# Shaping an antibody against KlcA

A methionine sits amid the helices of this site on KlcA, an antirestriction protein from Escherichia coli, and both chains of the starting antibody Fv touch it. Hydrophobic, acidic and basic side chains surround it.

KlcA sequence: MNTQDQPVTASLVAEAQRLDFLPTYFGPRLMMRGEALVYAWLRRLCERYNGAYWHYYTLSDGGFYLAPDLAERLEIEVDGNGFRGELSADAAGIVATLFALGQLAAEIAGTDAADALIDRYHFLRGFAAGHPEAAAIYRAID

Starting antibody: VH: QVQLVQSGAEVKKPGASVKVSCKAFGYTFTSYLIHWVRQAPGQGLEWVGWILPSSGVTNYAQKFQGRVTMTRDTSISTAYMELSRLRSDDTAVYYCARMIHTPQAFDIWGQGTMVTVSS VL: DIQMTQSPSSVSASVGDRVTIACRASESVLDNLNWYQQRPGKAPQLLIYAASTLQSGVPSRFSGSGSGTDFTLTINSLQPEDFATYYCQQAFDSDLTFGGGTKLEIK

Folding the sequences together gives this model.
């Protein structure tokens, strides 16, 4: 039975399952690099960001993202497309994860692992369309 | 008291295998990667690989691929590293270490297990 | 593999001195660089992670800086317990690597 008209939902990964999440979505060989790239992208995009605890989220269609556990809105600046705006920590995490997935997939282009990361990218990008901050997210990643 | 306690020293001949254990206390064993790192006498630290205790998924340094096997027994919160076809340059102290992931670092180390390979 | 080069390999200093230890990666590790202290006969202990963040319980006289390929550990006002060997370690690549170590000795 096909998954059709069901909205894509995000589920917070429980503490006990966090380390199963990383090799599941990045693969064992890439989990260190993938996680590091997500954190590095937020540092690049948000000058005032200086670290946080991060939540992991699974998406019902097979996507995923990471987001910092921060209450304040984050000023995001994207040099390549000129975007500058404030995002919630959740939306900023989605943007950082999308940039990290794109970069990681490009670094390993032509492999089965790259194909999997490209799929995760598209699932997350599709999820972002239903997010309350969708317009800002799409402008940031344009 | 969070700690990792390793098995005792081993003396082996070239060509043999050794299996070192690492028992976790004071924390949820399945919630952290266990890494293995070795240190030859008077030398620096060398990463061997890791195991995810919940699933048993492993990742080995390319140098050790084909000679190392990492396993665990979650019922007794214990990780194992087995190194086969030993040679004299495998003489080292073998450490297990727990990895935290925000960010990635080894926050708790076992006391080390000396493995001596001599003919 | 990403090669980690530490300098100096050893340094002699006195209590109260300031010491700086360098670590260079053969390619960018972003800020995924850790520092460990190892006393003789003991396992390493985490000092600094993410290039500059002190582990809980580490005295403020320790600091880390750098990003990309060039990193520095600084110890201000050395204490007797600081005489040990120090290792940098990258946690970015799939194969983790350590620097060769810097032995800090009392003069």

All structures and binding changes here are computed predictions, not experimental observations. Each mutant is made from and compared with the template, the best design so far. Numbering is sequential along each chain, and antibody residues are marked heavy-chain or light-chain.

## CDR-H2 and CDR-L1

What does heavy-chain S54Y do to binding? It probably impairs predicted binding, and the template stays. The CDR-H2 serine hydrogen-bonds to KlcA D20, whereas tyrosine only grazes A16, Q17 and D20. Heavy-chain S55 picks up a bond to D20, but the bulky ring seems a poor substitute for a small, well-placed hydroxyl.

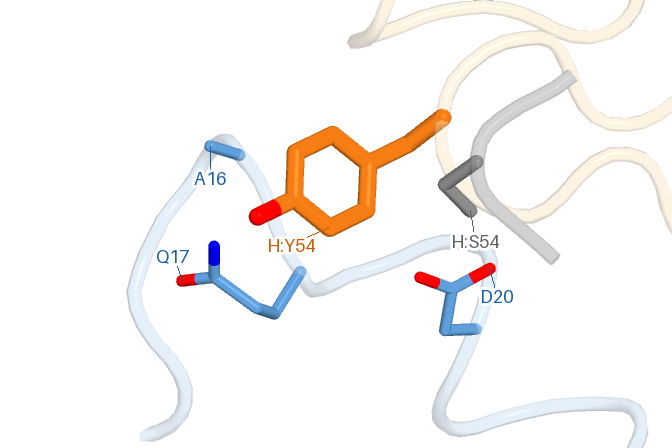
Heavy-chain S54Y near KlcA A16, Q17 and D20, with the old side chain gray, the new one orange and target residues blue. Here and below, any dashes link polar atoms that lie close in one sampled model; the description keeps to bonds found in a majority of the models.

Would heavy-chain N59Q bind KlcA better or worse than the template? Neither; it is predicted to bind about equally and is not kept. The longer amide gives up this CDR-H2 position's hydrogen bond to KlcA R29 and only brushes P28 and R29, suggesting that the bond contributes little.

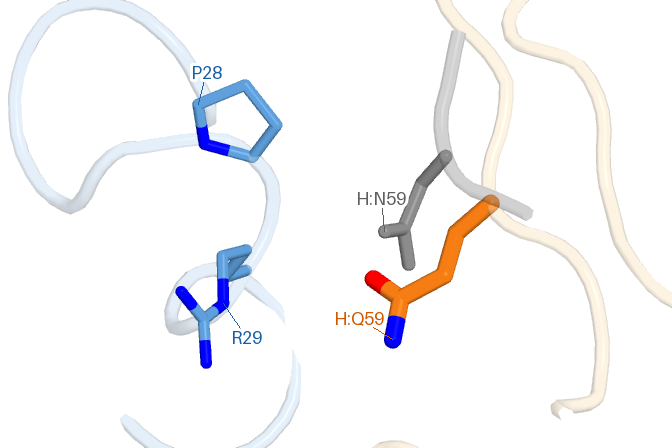
Heavy-chain N59Q beside KlcA P28 and R29.

Is light-chain N32Y deleterious to binding? No; it brings a large predicted gain and becomes the template. The CDR-L1 asparagine scarcely reaches KlcA A36, while tyrosine rests against it, plausibly covering helix surface that the small alanine leaves exposed. Other shifts may contribute: light-chain E27 gains a salt bridge to KlcA R33 and light-chain S94 gains bonds to the target backbone, though light-chain D31 loses its bridge to R43.

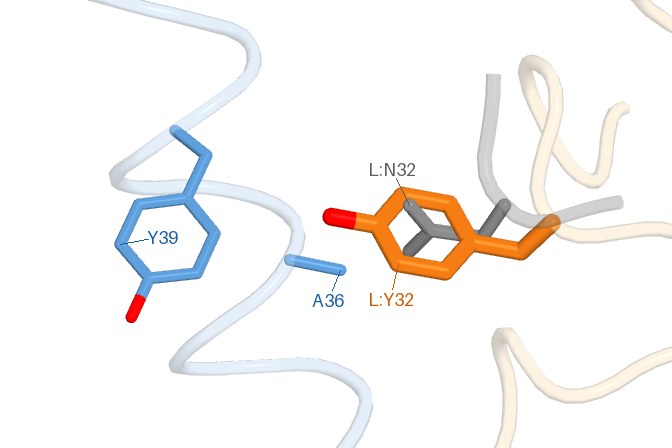
Light-chain N32Y with KlcA A36 and Y39.

With heavy-chain S55R, would the antibody hold KlcA more firmly? No, less firmly in the prediction. In the template, this CDR-H2 serine hydrogen-bonds to KlcA D20. Arginine lies against the aspartate without forming a salt bridge, so its opposite charge apparently lacks the geometry to help.

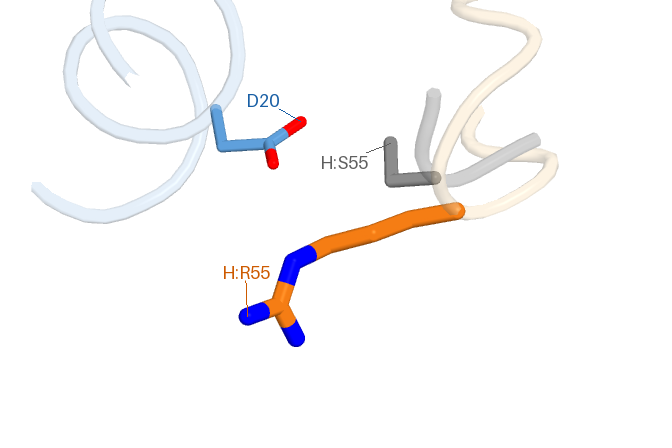
Heavy-chain S55R next to KlcA D20.

How does the mutant combining heavy-chain V57I, T58W and N59K compare with the template? Its predicted affinity falls far short. In CDR-H2, isoleucine adds contact with KlcA P23, tryptophan skims P28 as threonine did, and lysine lies against P28 as well as R29. A positive charge beside R29 may be costly, as may the packing that CDR-H3 loses on KlcA L19 and M32, but no single mutation can be blamed.

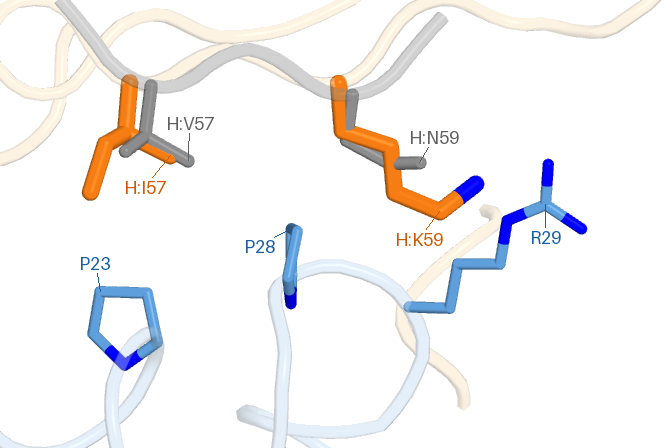
Heavy-chain N59K and V57I with KlcA P23, P28 and R29.

What effect does heavy-chain S54K have? It impairs predicted binding. Lysine forfeits the hydrogen bond to KlcA D20 and makes only glancing contact with A16, Q17 and D20. As with tyrosine, the likely problem is a side chain too long to reproduce the serine's bond.

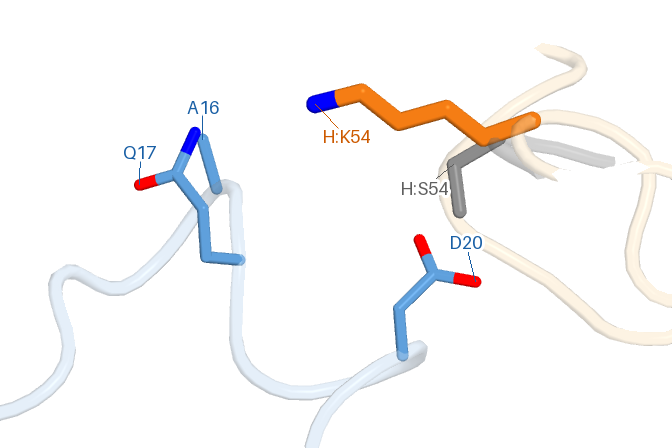
Heavy-chain S54K near KlcA A16, Q17 and D20.

## Around KlcA M31 and M32

Would light-chain S94V bind better or worse than the template? Worse, by prediction. This CDR-L3 serine hydrogen-bonds to the backbone of KlcA R29, M31 and M32. Valine nestles against the same residues but has no hydroxyl, and nonpolar contact apparently cannot repay the lost bonds.

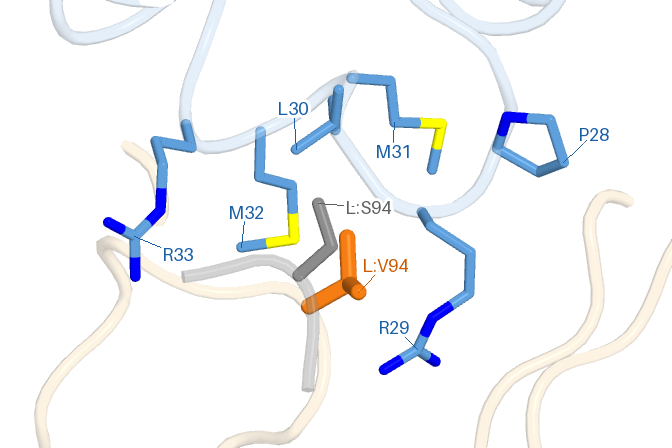
Light-chain S94V along KlcA P28 through R33.

Is combining heavy-chain Y32G and W50L with light-chain A91I deleterious? Yes, it is predicted to weaken binding. The CDR-H2 tryptophan covers KlcA P28 and M31, whereas leucine hardly reaches M31. Heavy-chain position 32 and light-chain position 91 have only marginal target contact before and after. Losing the broad ring is a plausible cause, though it is not tested alone.

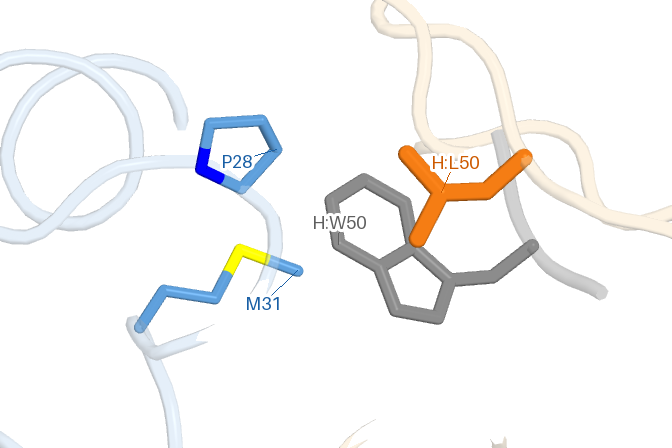
Heavy-chain W50L with KlcA P28 and M31.

## Around KlcA L19 and D20

Would heavy-chain S55H give the antibody a firmer hold? No, the modelled hold is weaker. Histidine keeps a hydrogen bond to KlcA D20 and adds packing there, so its own contacts do not explain the result. As with arginine at this position, heavy-chain L52 loses contact with D20, hinting that larger residues crowd it.

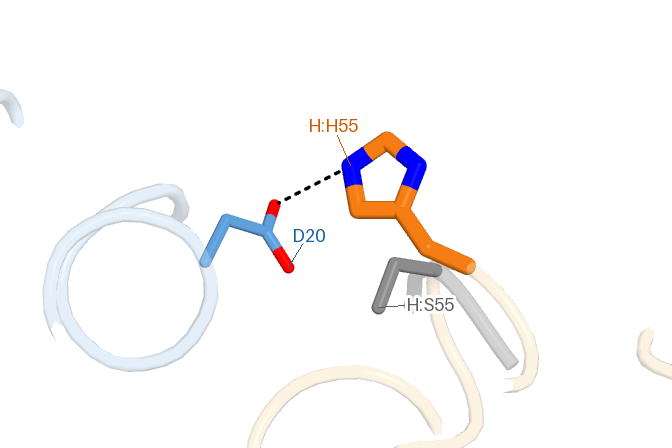
Heavy-chain S55H next to KlcA D20.

How does heavy-chain L52D compare with the template in affinity? It is predicted to fall far short. The CDR-H2 leucine sits against KlcA L19 and D20. Aspartate still touches L19 but brings a negative charge close to D20, probably adding repulsion while removing hydrophobic surface.

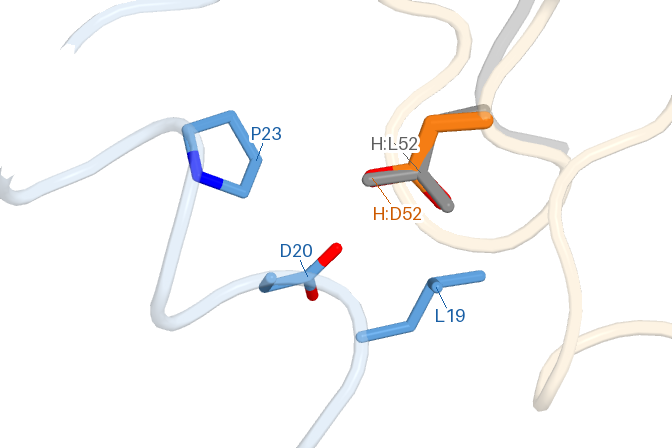
Heavy-chain L52D among KlcA L19, D20 and P23.

## The CDR3 loops and their CDR1 neighbours

What does light-chain S94E do to binding? It impairs computed binding. Glutamate retains packing against KlcA R29 and M32 and bonds to the backbone of M31 and M32. However, it loses the bond to the R29 backbone and forms no salt bridge in return. Together with valine, it suggests that this spot suits a residue both small and polar.

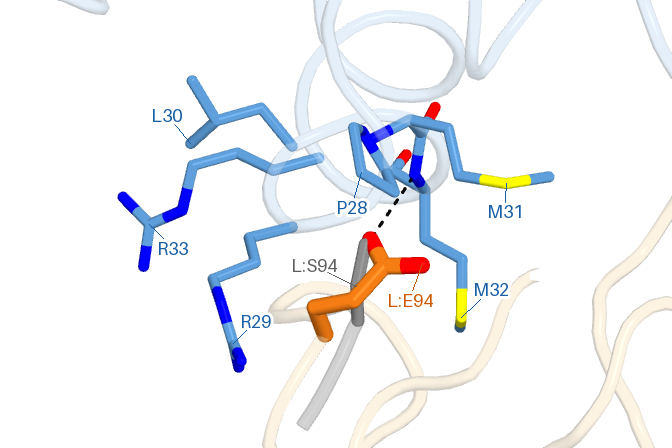
Light-chain S94E along KlcA P28 through R33.

Would heavy-chain Q104R bind better or worse than the template? Better, according to the prediction, and it is carried forward alongside light-chain N32Y. The CDR-H3 glutamine lies against KlcA M32 and hydrogen-bonds to E35. Arginine preserves the packing, bonds to the M32 backbone and forms a salt bridge with E35. Its long stem and charged tip seem well matched to a methionine beside an acid.

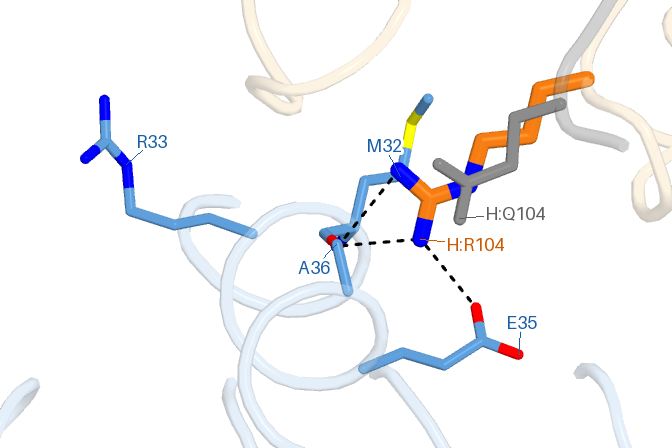
Heavy-chain Q104R with KlcA M32, R33, E35 and A36.

Is heavy-chain L33F deleterious to binding? No, it is predicted to be neutral, and the template is unchanged. The CDR-H1 leucine only brushes KlcA L19 and M31, while phenylalanine settles against both. Heavy-chain M99 loses contact with KlcA M32, which may cancel the benefit.

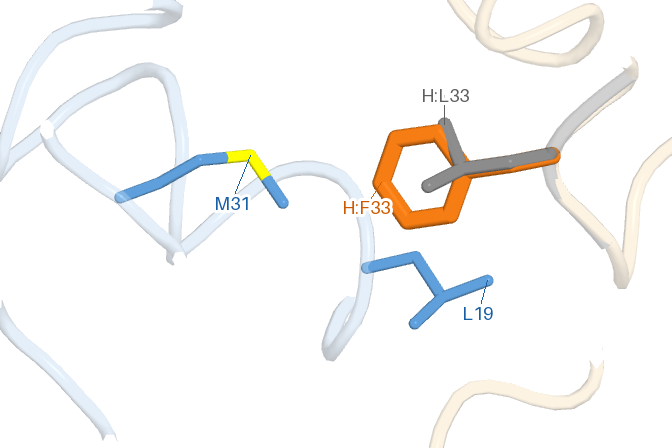
Heavy-chain L33F beside KlcA L19 and M31.

With heavy-chain H101S, would the antibody grip KlcA more firmly? No, a looser grip is expected. This CDR-H3 histidine fits against KlcA L19, L22 and E35 and hydrogen-bonds to E35. Serine makes no lasting target contact, presumably because it is too short to span the gap.

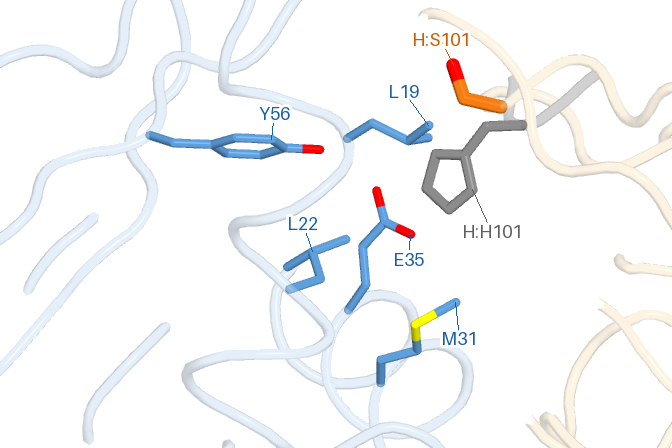
Heavy-chain H101S with KlcA L19, L22, M31, E35 and Y56.

How does the mutant with heavy-chain Y32A and T102D plus light-chain Y32N compare with the template? Its computed affinity is far lower. The CDR-H1 alanine grazes KlcA L19 as tyrosine did, and the CDR-H3 aspartate just reaches A52, where threonine had no stable contact. The light-chain reversion gives up packing against KlcA A36. It likely accounts for much of the loss, given the earlier effect of light-chain N32Y alone, although the other mutations may contribute.

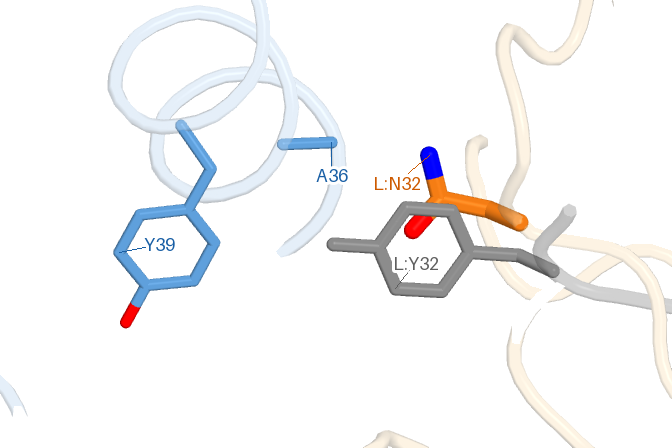
Light-chain Y32N with KlcA A36 and Y39.

What do heavy-chain L33F and P103Q plus light-chain V29I do to binding? They slightly enhance predicted binding, and all three enter the template. Phenylalanine again turns faint contact with KlcA L19 and M31 into packing, while heavy-chain M99 leaves M32. The other two positions, in CDR-H3 and CDR-L1, make no persistent target contact before or after. Since heavy-chain L33F alone is neutral, the contacts do not explain this small gain.

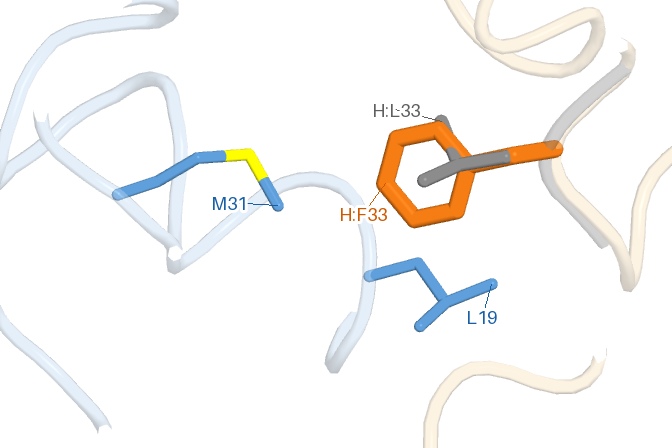
Heavy-chain L33F against KlcA L19 and M31.

## The whole interface

The best design carries light-chain V29I and N32Y with heavy-chain L33F, P103Q and Q104R. It is predicted to bind far better than the starting antibody, and its interface is modelled with confidence.

Final antibody: VH: QVQLVQSGAEVKKPGASVKVSCKAFGYTFTSYFIHWVRQAPGQGLEWVGWILPSSGVTNYAQKFQGRVTMTRDTSISTAYMELSRLRSDDTAVYYCARMIHTQRAFDIWGQGTMVTVSS VL: DIQMTQSPSSVSASVGDRVTIACRASESILDYLNWYQQRPGKAPQLLIYAASTLQSGVPSRFSGSGSGTDFTLTINSLQPEDFATYYCQQAFDSDLTFGGGTKLEIK

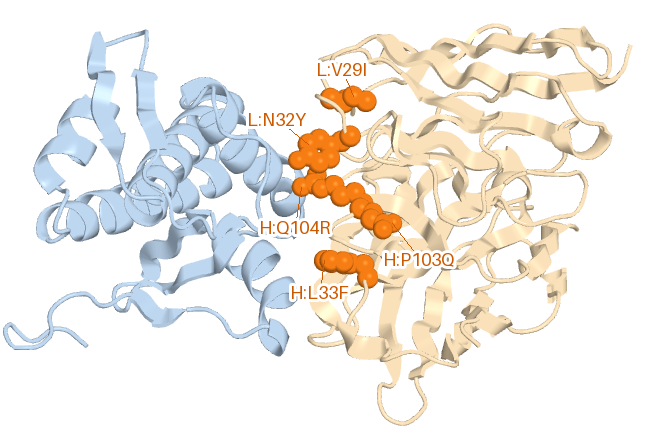
The final complex, with KlcA pale blue, the antibody pale orange and side chains that differ from the start as orange spheres.

What does KlcA want from a binder? The predictions favor tyrosine at light-chain position 32 to cover KlcA A36, and arginine at heavy-chain position 104 to lie along KlcA M32 and pair with E35. They also favor keeping heavy-chain H101 against L19, L22 and E35, and hydrophobic heavy-chain L52 against L19 and D20. Small hydroxyl side chains suit the close polar contacts: heavy-chain S54 and S55 at D20, and light-chain S94 at the target backbone.

The broad ring of heavy-chain W50 probably helps over KlcA P28 and M31. Light-chain F92 lies against R33 and A36, while light-chain E27, D93 and D95 supply acids for KlcA R33 and R29, although no mutant tests these light-chain residues.

The predictions argue against an acid at heavy-chain position 52, larger replacements for the three serines, and shortening heavy-chain H101. They favor an opposite charge where it can form a salt bridge, as at KlcA E35, but not where it merely sits nearby, as at D20.